# Mutating a minibinder against an Alicyclobacillus IPT/TIG domain-containing protein

The surface this 66-residue minibinder covers is an exposed β-strand edge, with neighbouring strands and loops, on an IPT/TIG domain-containing protein from Alicyclobacillus.

Target sequence: MWMLGASLIGHSISGQHVTTPAQSHSGIRATVISSEPSSEIQITLSGTIQNGALVLPVVLTQNVGGHTVTIKGSAMLDTGDQMAVTVDGTALEEAGEIPSNSVTIYGFGGSSQVRQYLDISIAPAQLSDAPFVSNITAYGGEEVIDQAVGGSAAQGTPYVACIGLPVLSQGTLVVHGNRWSWTYTPLM

Starting binder: MDEIITIRYKGKTLTITKDEDGNDVLTLTDDDGNTLSEKVVDKDYELTFKTKLIFMIDDGEAYKAQ

Folding the sequences together gives this model.
Amino acid sequence: MWMLGASLIGHSISGQHVTTPAQSHSGIRATVISSEPSSEIQITLSGTIQNGALVLPVVLTQNVGGHTVTIKGSAMLDTGDQMAVTVDGTALEEAGEIPSNSVTIYGFGGSSQVRQYLDISIAPAQLSDAPFVSNITAYGGEEVIDQAVGGSAAQGTPYVACIGLPVLSQGTLVVHGNRWSWTYTPLM
Amino acid sequence: MDEIITIRYKGKTLTITKDEDGNDVLTLTDDDGNTLSEKVVDKDYELTFKTKLIFMIDDGEAYKAQ
């Protein structure tokens, strides 16, 4: 279970699967044998590696006082990022109202160093209502996204988000040759 | 476009690609690889995720309600 989004994607069904159903081990952890194949929904996203990066077109939304702010762009999938999600806070603020739905985290000495953006959801651009993160807190950081691209100005693709290992590890990521794929269960 | 999205649900696979005009091309296949349906959805009309799942259950009939 990953902390951000509070999603239960990591099937840590503490119950065992079919062969050891918990006979009343715990009412909520009892394994239920289902004879219905394919009731689980799986989504696989795929694409090519672009300039050394795994790039996914996304729709990023934020709930701001009952209104939805939406931006579209590219997300970098980065297994080396320990944060679940980093967003382009400037793009969100330009698309929505000021002040945005964000808070400033003051560092030691009271200096503003980090901004968190609340109620962030991210979905594939072609499946805008099947998010892989929903209502999570993301970190804003133009510098983080620029560094992840390794020369964002030279690449010509503005990133709106970076998707880190805590999200990616909730699914299955495959990199083979010049292609990547990531399989996940959507948040309903 | 080299981005491809697939959805697996109830023993079927829906593959979503883009055509040259930017429309979504929905190709429904069974587990044997047989194409059950193929439909083009105008880019300006977004099918909901739930409607796509119904499309997968009904072998391609659901999107006509949009």

The binder's first strand pairs with that edge, its I4, T6 and R8 forming backbone hydrogen bonds with target S46, T44 and Q42. Its helix lies alongside, near target I41 and D129. All structures and outcomes here are computed predictions, untested by experiment.

Each mutant is made from, and compared with, the incumbent, meaning the best design so far. Mutated residues belong to the binder, and the residues they touch to the target.

## F49→K

In the helix, F49 rests against target I41, I43, A130 and P186 and makes a backbone hydrogen bond to D129. Does the lysine mutant outperform the incumbent?

Prediction: No, it underperforms badly. The binder shifts, and K49 keeps only the backbone bond. A charge probably suits this nonpolar patch poorly.

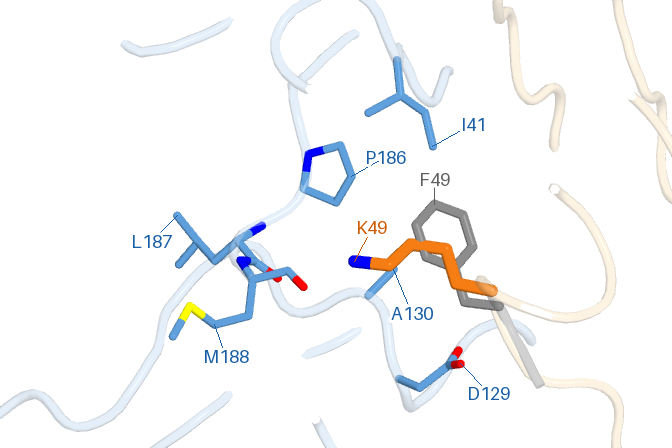
F49→K near target I41, D129 and P186, with the old binder overlaid on the new pose (old side chain gray, new orange, target residues blue). Only one of the repeated predictions is pictured each time, with dashes for its possible hydrogen bonds; only those that persist from model to model count as bonds in the text.

## I7→R, R8→I, K18→S, F49→K

I7 touches target L127, R8 pairs with Q42, K18 meets Q126 from the second strand, and F49 covers the nonpolar patch. Do these mutations give the target a stronger partner?

Prediction: No, a far weaker one, with no reliable pose. F49→K, already damaging alone, may be explanation enough.

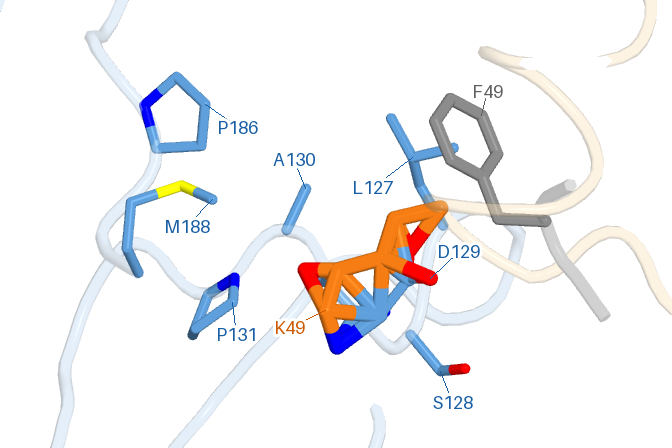
F49→K near target D129, A130 and P186.

## F49→Q

Uncharged glutamine replaces the ring lying against target I41, I43, A130 and P186. Does this disrupt association?

Prediction: Yes, severely, and the binder cannot be placed with confidence. Polarity even without charge seems unwelcome on this patch.

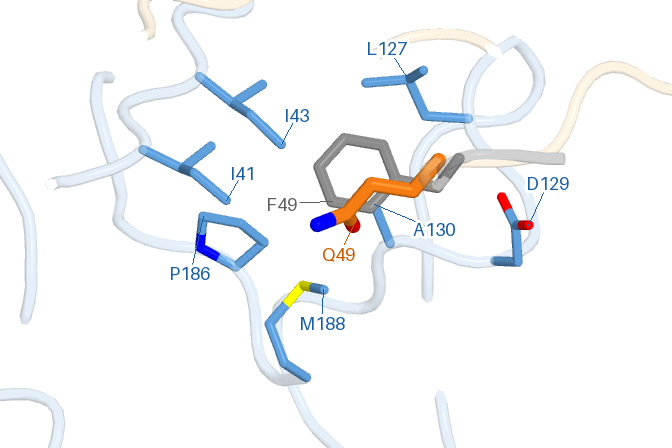
F49→Q overlaid on the earlier pose, near target I41, I43 and P186.

## I5→Y, I7→V, D24→S, L53→Q

I5 nestles against target L45, Q126 and L127, and I7 against L127. Third-strand D24 hydrogen-bonds to Q126, while helical L53 touches I41. Does this mutant outperform the incumbent?

Prediction: No, it falls far short, with no dependable pose. Crowding at position 5 or lost nonpolar contact at 53 could contribute.

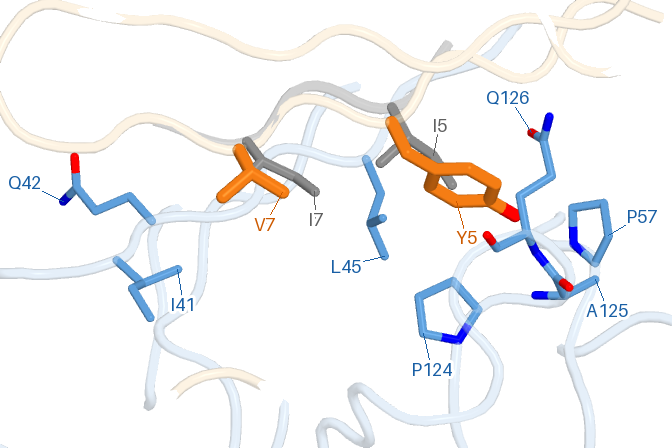
I5→Y and I7→V overlaid on the earlier pose, near target I41, L45 and Q126.

## I5→T, R8→F, Y9→N, L53→Q

I5 contacts target L45, Q126 and L127, R8 pairs with Q42, Y9 lies against S39 and I41, and L53 also meets I41. Does the target gain a stronger partner?

Prediction: No, a much weaker one, whose placement is uncertain. Three packing side chains become more polar, plausibly making their burial less favorable.

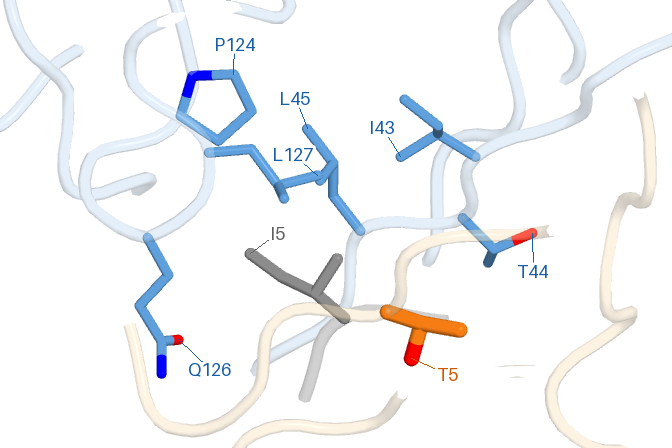
I5→T overlaid on the earlier pose, near target L45, Q126 and L127.

## E3→L

In the binder's opening loop, E3 hydrogen-bonds to target Q50 and touches P57. Does leucine disrupt association?

Prediction: No, it promotes association, and this mutant becomes the incumbent. L3 settles against target L56, P57 and W180. Binder M1 gains contact with P57, while I4 loses one bond to S46 but stays paired with it. Burying nonpolar surface likely outweighs the lost hydrogen bonds.

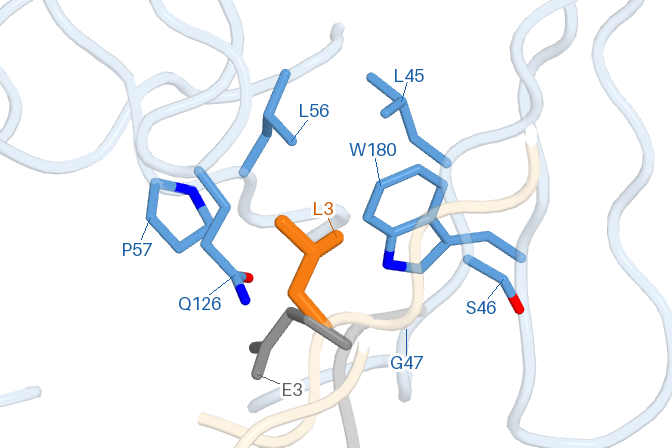
E3→L near target L56, P57 and W180.

## I4→A, I5→D, Y9→K, K18→I

I4 pairs with target S46, I5 contacts L45, Q126 and L127, Y9 meets I41, and K18 meets Q126. Does this mutant outperform the incumbent?

Prediction: No, it does far worse and lacks a trustworthy pose. Placing charges beside target L45 and I41 is a plausible cause.

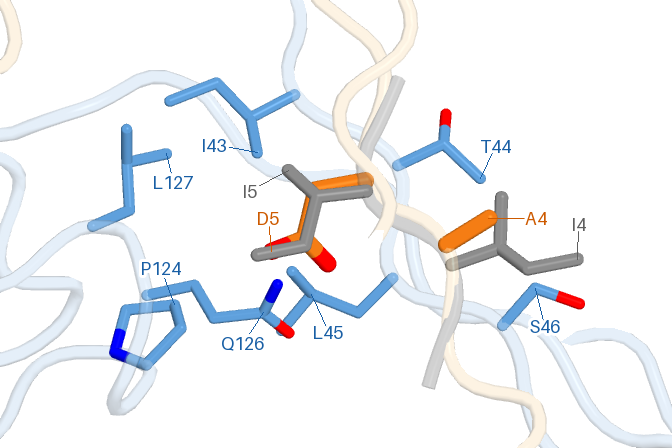
I5→D and I4→A overlaid on the earlier pose, near target L45, S46 and L127.

## M1→I, L3→M, I4→E, K52→Y

M1 touches target V55 and P57, and L3 touches L56, P57 and W180. I4 pairs with S46, and helical K52 leans on L127. Is this mutant a stronger partner?

Prediction: No, a weaker one. M3, E4 and Y52 preserve their predecessors' contacts, with M3 adding target L45 and S46, but I1 has no steady partner. Binder I7, K18 and D24 also release the target's Q126–L127 loop, which may explain the decline.

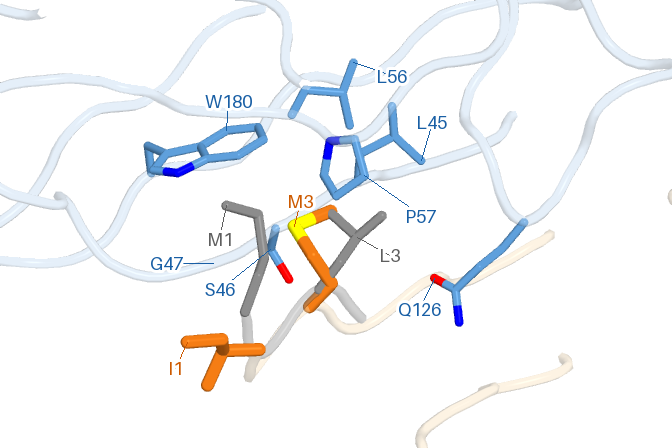
L3→M and M1→I near target L56, P57 and W180.

## M1→P, F49→L, K50→R, K52→L

M1 touches target V55 and P57, F49 covers the nonpolar patch, here including M188, and K52 meets L127. K50 has no lasting contact. Do these mutations disrupt association?

Prediction: No, association improves, and all four pass into the new incumbent. L49 fits against target I43, A130, P186 and M188, and R50 joins it in making a backbone hydrogen bond to D129. P1 and L52 only graze the target. The helix may sit better, but no single mutation can take the credit.

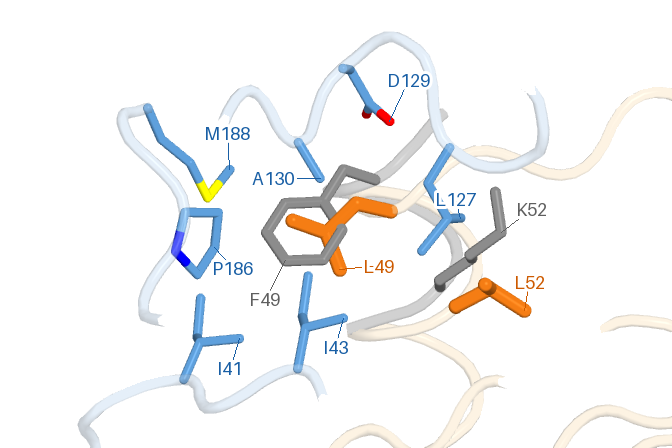
F49→L and K52→L near target I43, L127, D129 and M188.

## L3→Q, I4→V, E46→D, L49→F

L3 now contacts target S46, L56 and W180, and I4 pairs with S46. Binder loop residue E46 skims S128, while L49 occupies the nonpolar patch. Does this mutant outperform the incumbent?

Prediction: No, it underperforms. Q3 touches only target P57, D46 has no steady contact, and binder K10 loses its backbone pairing with S38. V4 stays paired and F49 covers the patch, so withdrawal from L56 and W180 is a likely cost.

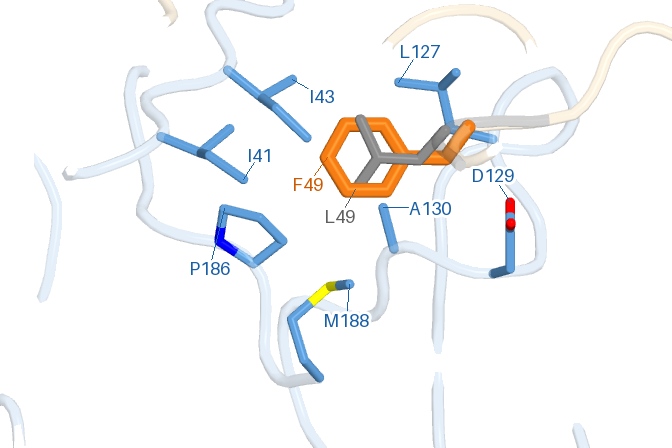
L49→F near target I41, I43 and P186.

## P1→S, I7→F, R8→Q, L47→I

R8 pairs with target Q42. The others make only glancing contact: P1 with Q50, I7 with I41–I43 and L127, and loop residue L47 with Q126 and L127. Does the target get a stronger partner?

Prediction: No, a weaker one. F7 presses on target I41 and I43, and I47 on Q126, but backbone pairing at binder positions 8 and 10 disappears, and L49 leaves I43 and P186. The larger ring may wedge its neighbours away.

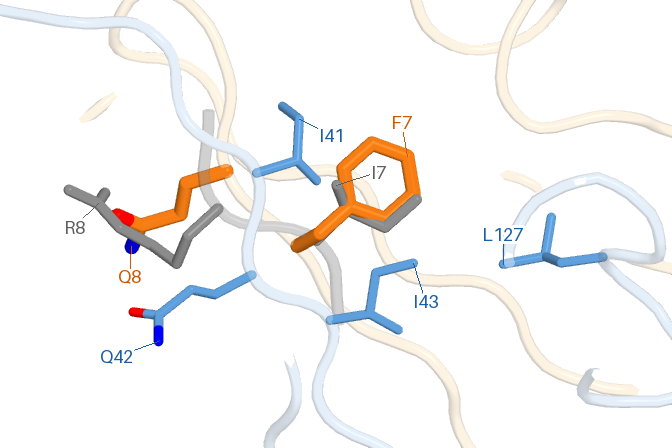
I7→F and R8→Q near target I41, Q42 and I43.

## L49→A

L49 touches target I43, A130, P186 and M188, with a backbone bond to D129. Does trimming it to alanine disrupt association?

Prediction: No, association is essentially unaffected, and the incumbent keeps leucine. A49 retains the bond and the M188 contact. Binder L53 now reaches M188 and D24 bonds to Q126, perhaps compensating. Bulk at position 49 appears dispensable in this design.

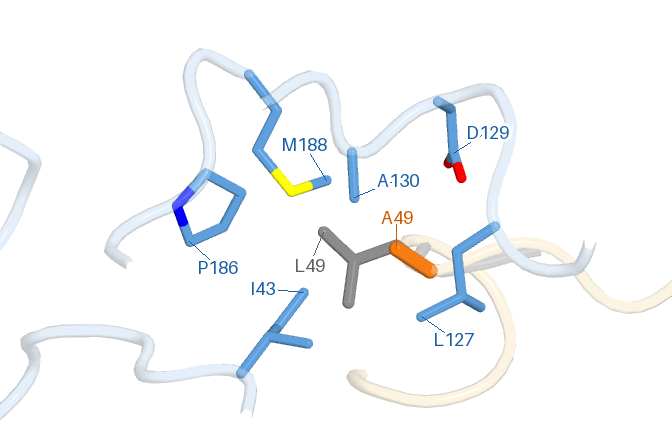
L49→A near target I43, D129 and M188.

## P1→Q, T6→Q, R8→F, L49→K

P1 brushes target Q50, T6 and R8 pair with T44 and Q42, and L49 sits on the nonpolar patch. Does this mutant bind better than the incumbent?

Prediction: No, it binds less well. Strand pairing survives, and K49 lies against target I41, A130 and P186 while adding a hydrogen bond to D129's backbone. That bond may not repay partly burying a charge, though the other mutations could also matter.

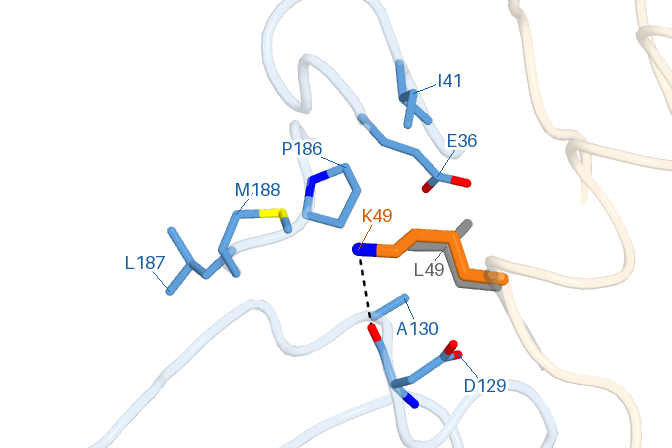
L49→K near target I41, D129 and P186.

## Y9→W

On the first strand, Y9 rests against target S39 and I41. Does tryptophan give the target a stronger partner?

Prediction: No, a roughly equivalent one, so tyrosine stays. W9 keeps both contacts and adds a hydrogen bond to the S39 backbone without evident benefit. Either aromatic ring seems adequate.

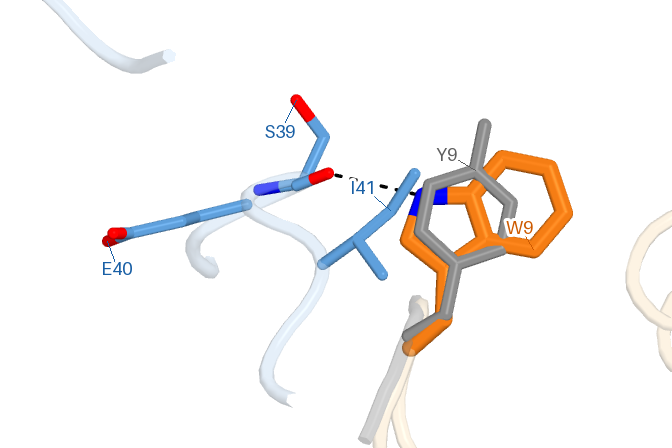
Y9→W near target S39, E40 and I41.

## P1→N, T6→W, L47→S, L49→K

P1 grazes target Q50, T6 pairs with T44, L47 skims Q126 and L127, and L49 covers the nonpolar patch. Do these mutations disrupt association?

Prediction: Yes, greatly. W6 stays paired and lies over target T44 and S46, while K49 bonds to D129 and touches A130 and P186. Lysine is again suspect, but the contacts do not explain so large a drop.

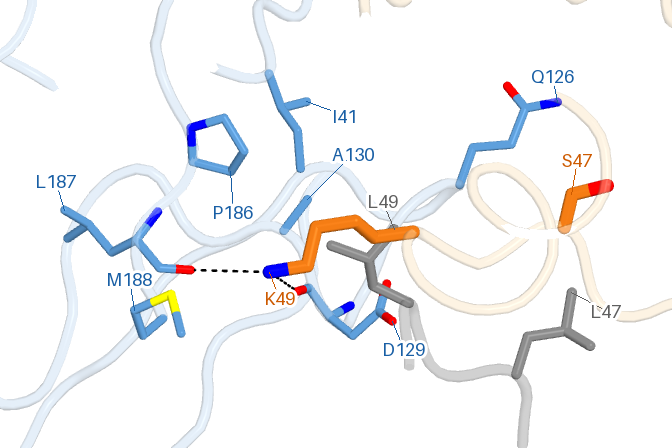
L49→K and L47→S near target Q126, D129 and P186.

## I5→E, Y9→M, E46→Q, L53→I

I5 contacts target L45, Q126 and L127, Y9 meets S39 and I41, E46 brushes S128, and L53 touches I41. Does this mutant outperform the incumbent?

Prediction: No, it does far worse. The strand slips, so binder L3 and E5 pair with target S46 and T44, the former partners of I4 and T6. L3 leaves W180, and binder K10 leaves S38. The slip may spare glutamate from burial between target L45 and L127.

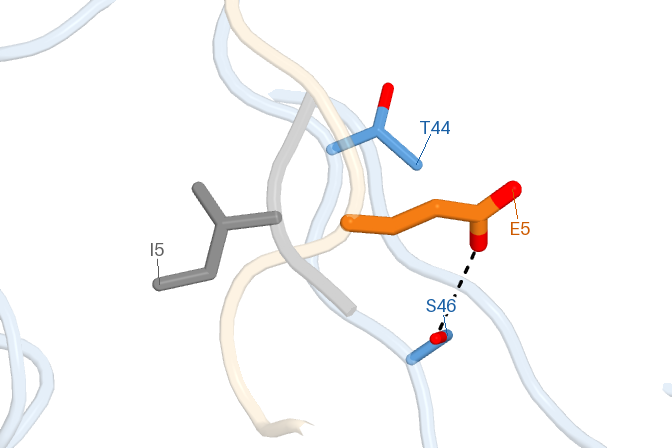
I5→E near target T44 and S46, with the old binder overlaid on the new pose.

## R8→Q

R8 pairs with target Q42 through its backbone. Does glutamine make the binder a stronger partner?

Prediction: No, a comparable one, and arginine stays. Q8 preserves the pairing, presumably because that bond does not require arginine's side chain.

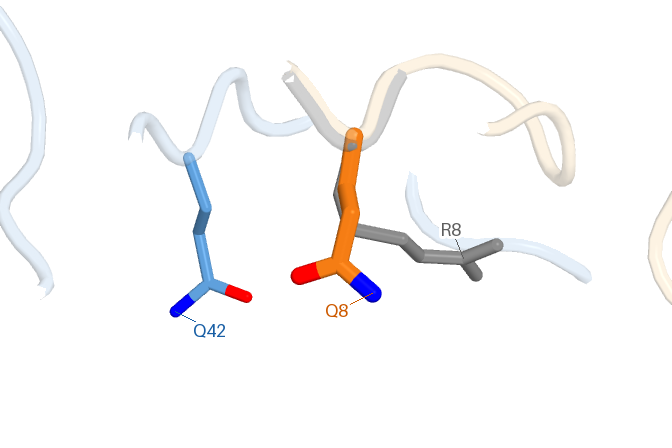
R8→Q beside target Q42.

## The resulting design

The best design carries M1→P, E3→L, F49→L, K50→R and K52→L. Its interface is confidently modelled, and it is predicted to bind far better than the start.

Final binder: PDLIITIRYKGKTLTITKDEDGNDVLTLTDDDGNTLSEKVVDKDYELTLRTLLIFMIDDGEAYKAQ

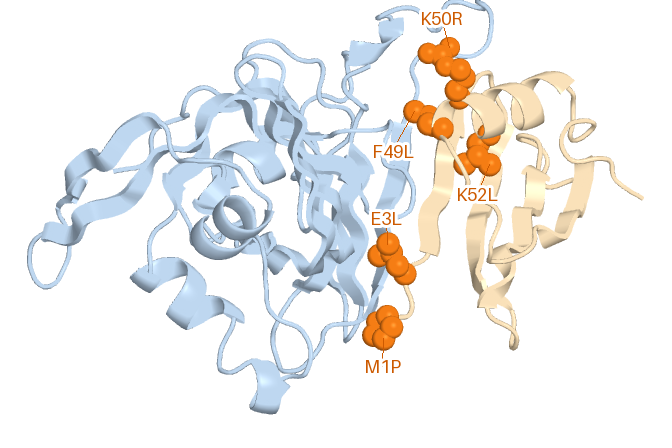
The final complex, with the target pale blue, the binder pale orange and side chains that differ from the start as orange spheres.

## What this target wants

The predictions favor a binder strand whose positions 4, 6 and 8 pair with target S46, T44 and Q42, extended by a backbone bond from position 10 to S38. Arginine and glutamine serve alike at position 8.

Around that strand, they favor nonpolar packing. Leucine at binder position 3, against target L56 and W180, is the only gain traced to a single mutation. Tyrosine or tryptophan suits position 9, beside S39 and I41. Isoleucine at 5, against L45 and L127, and leucine at 53, against I41, look worth keeping, although both change only alongside other mutations.

On the helix, the predictions favor a nonpolar residue at 49, where even alanine suffices, with backbone bonds from 49 and 50 to target D129. They argue against lysine or glutamine at 49 and, less directly, against polar residues at 3 or 5 and a bulky ring at 7. Extra contacts offer little predicted benefit when they come at the expense of strand pairing.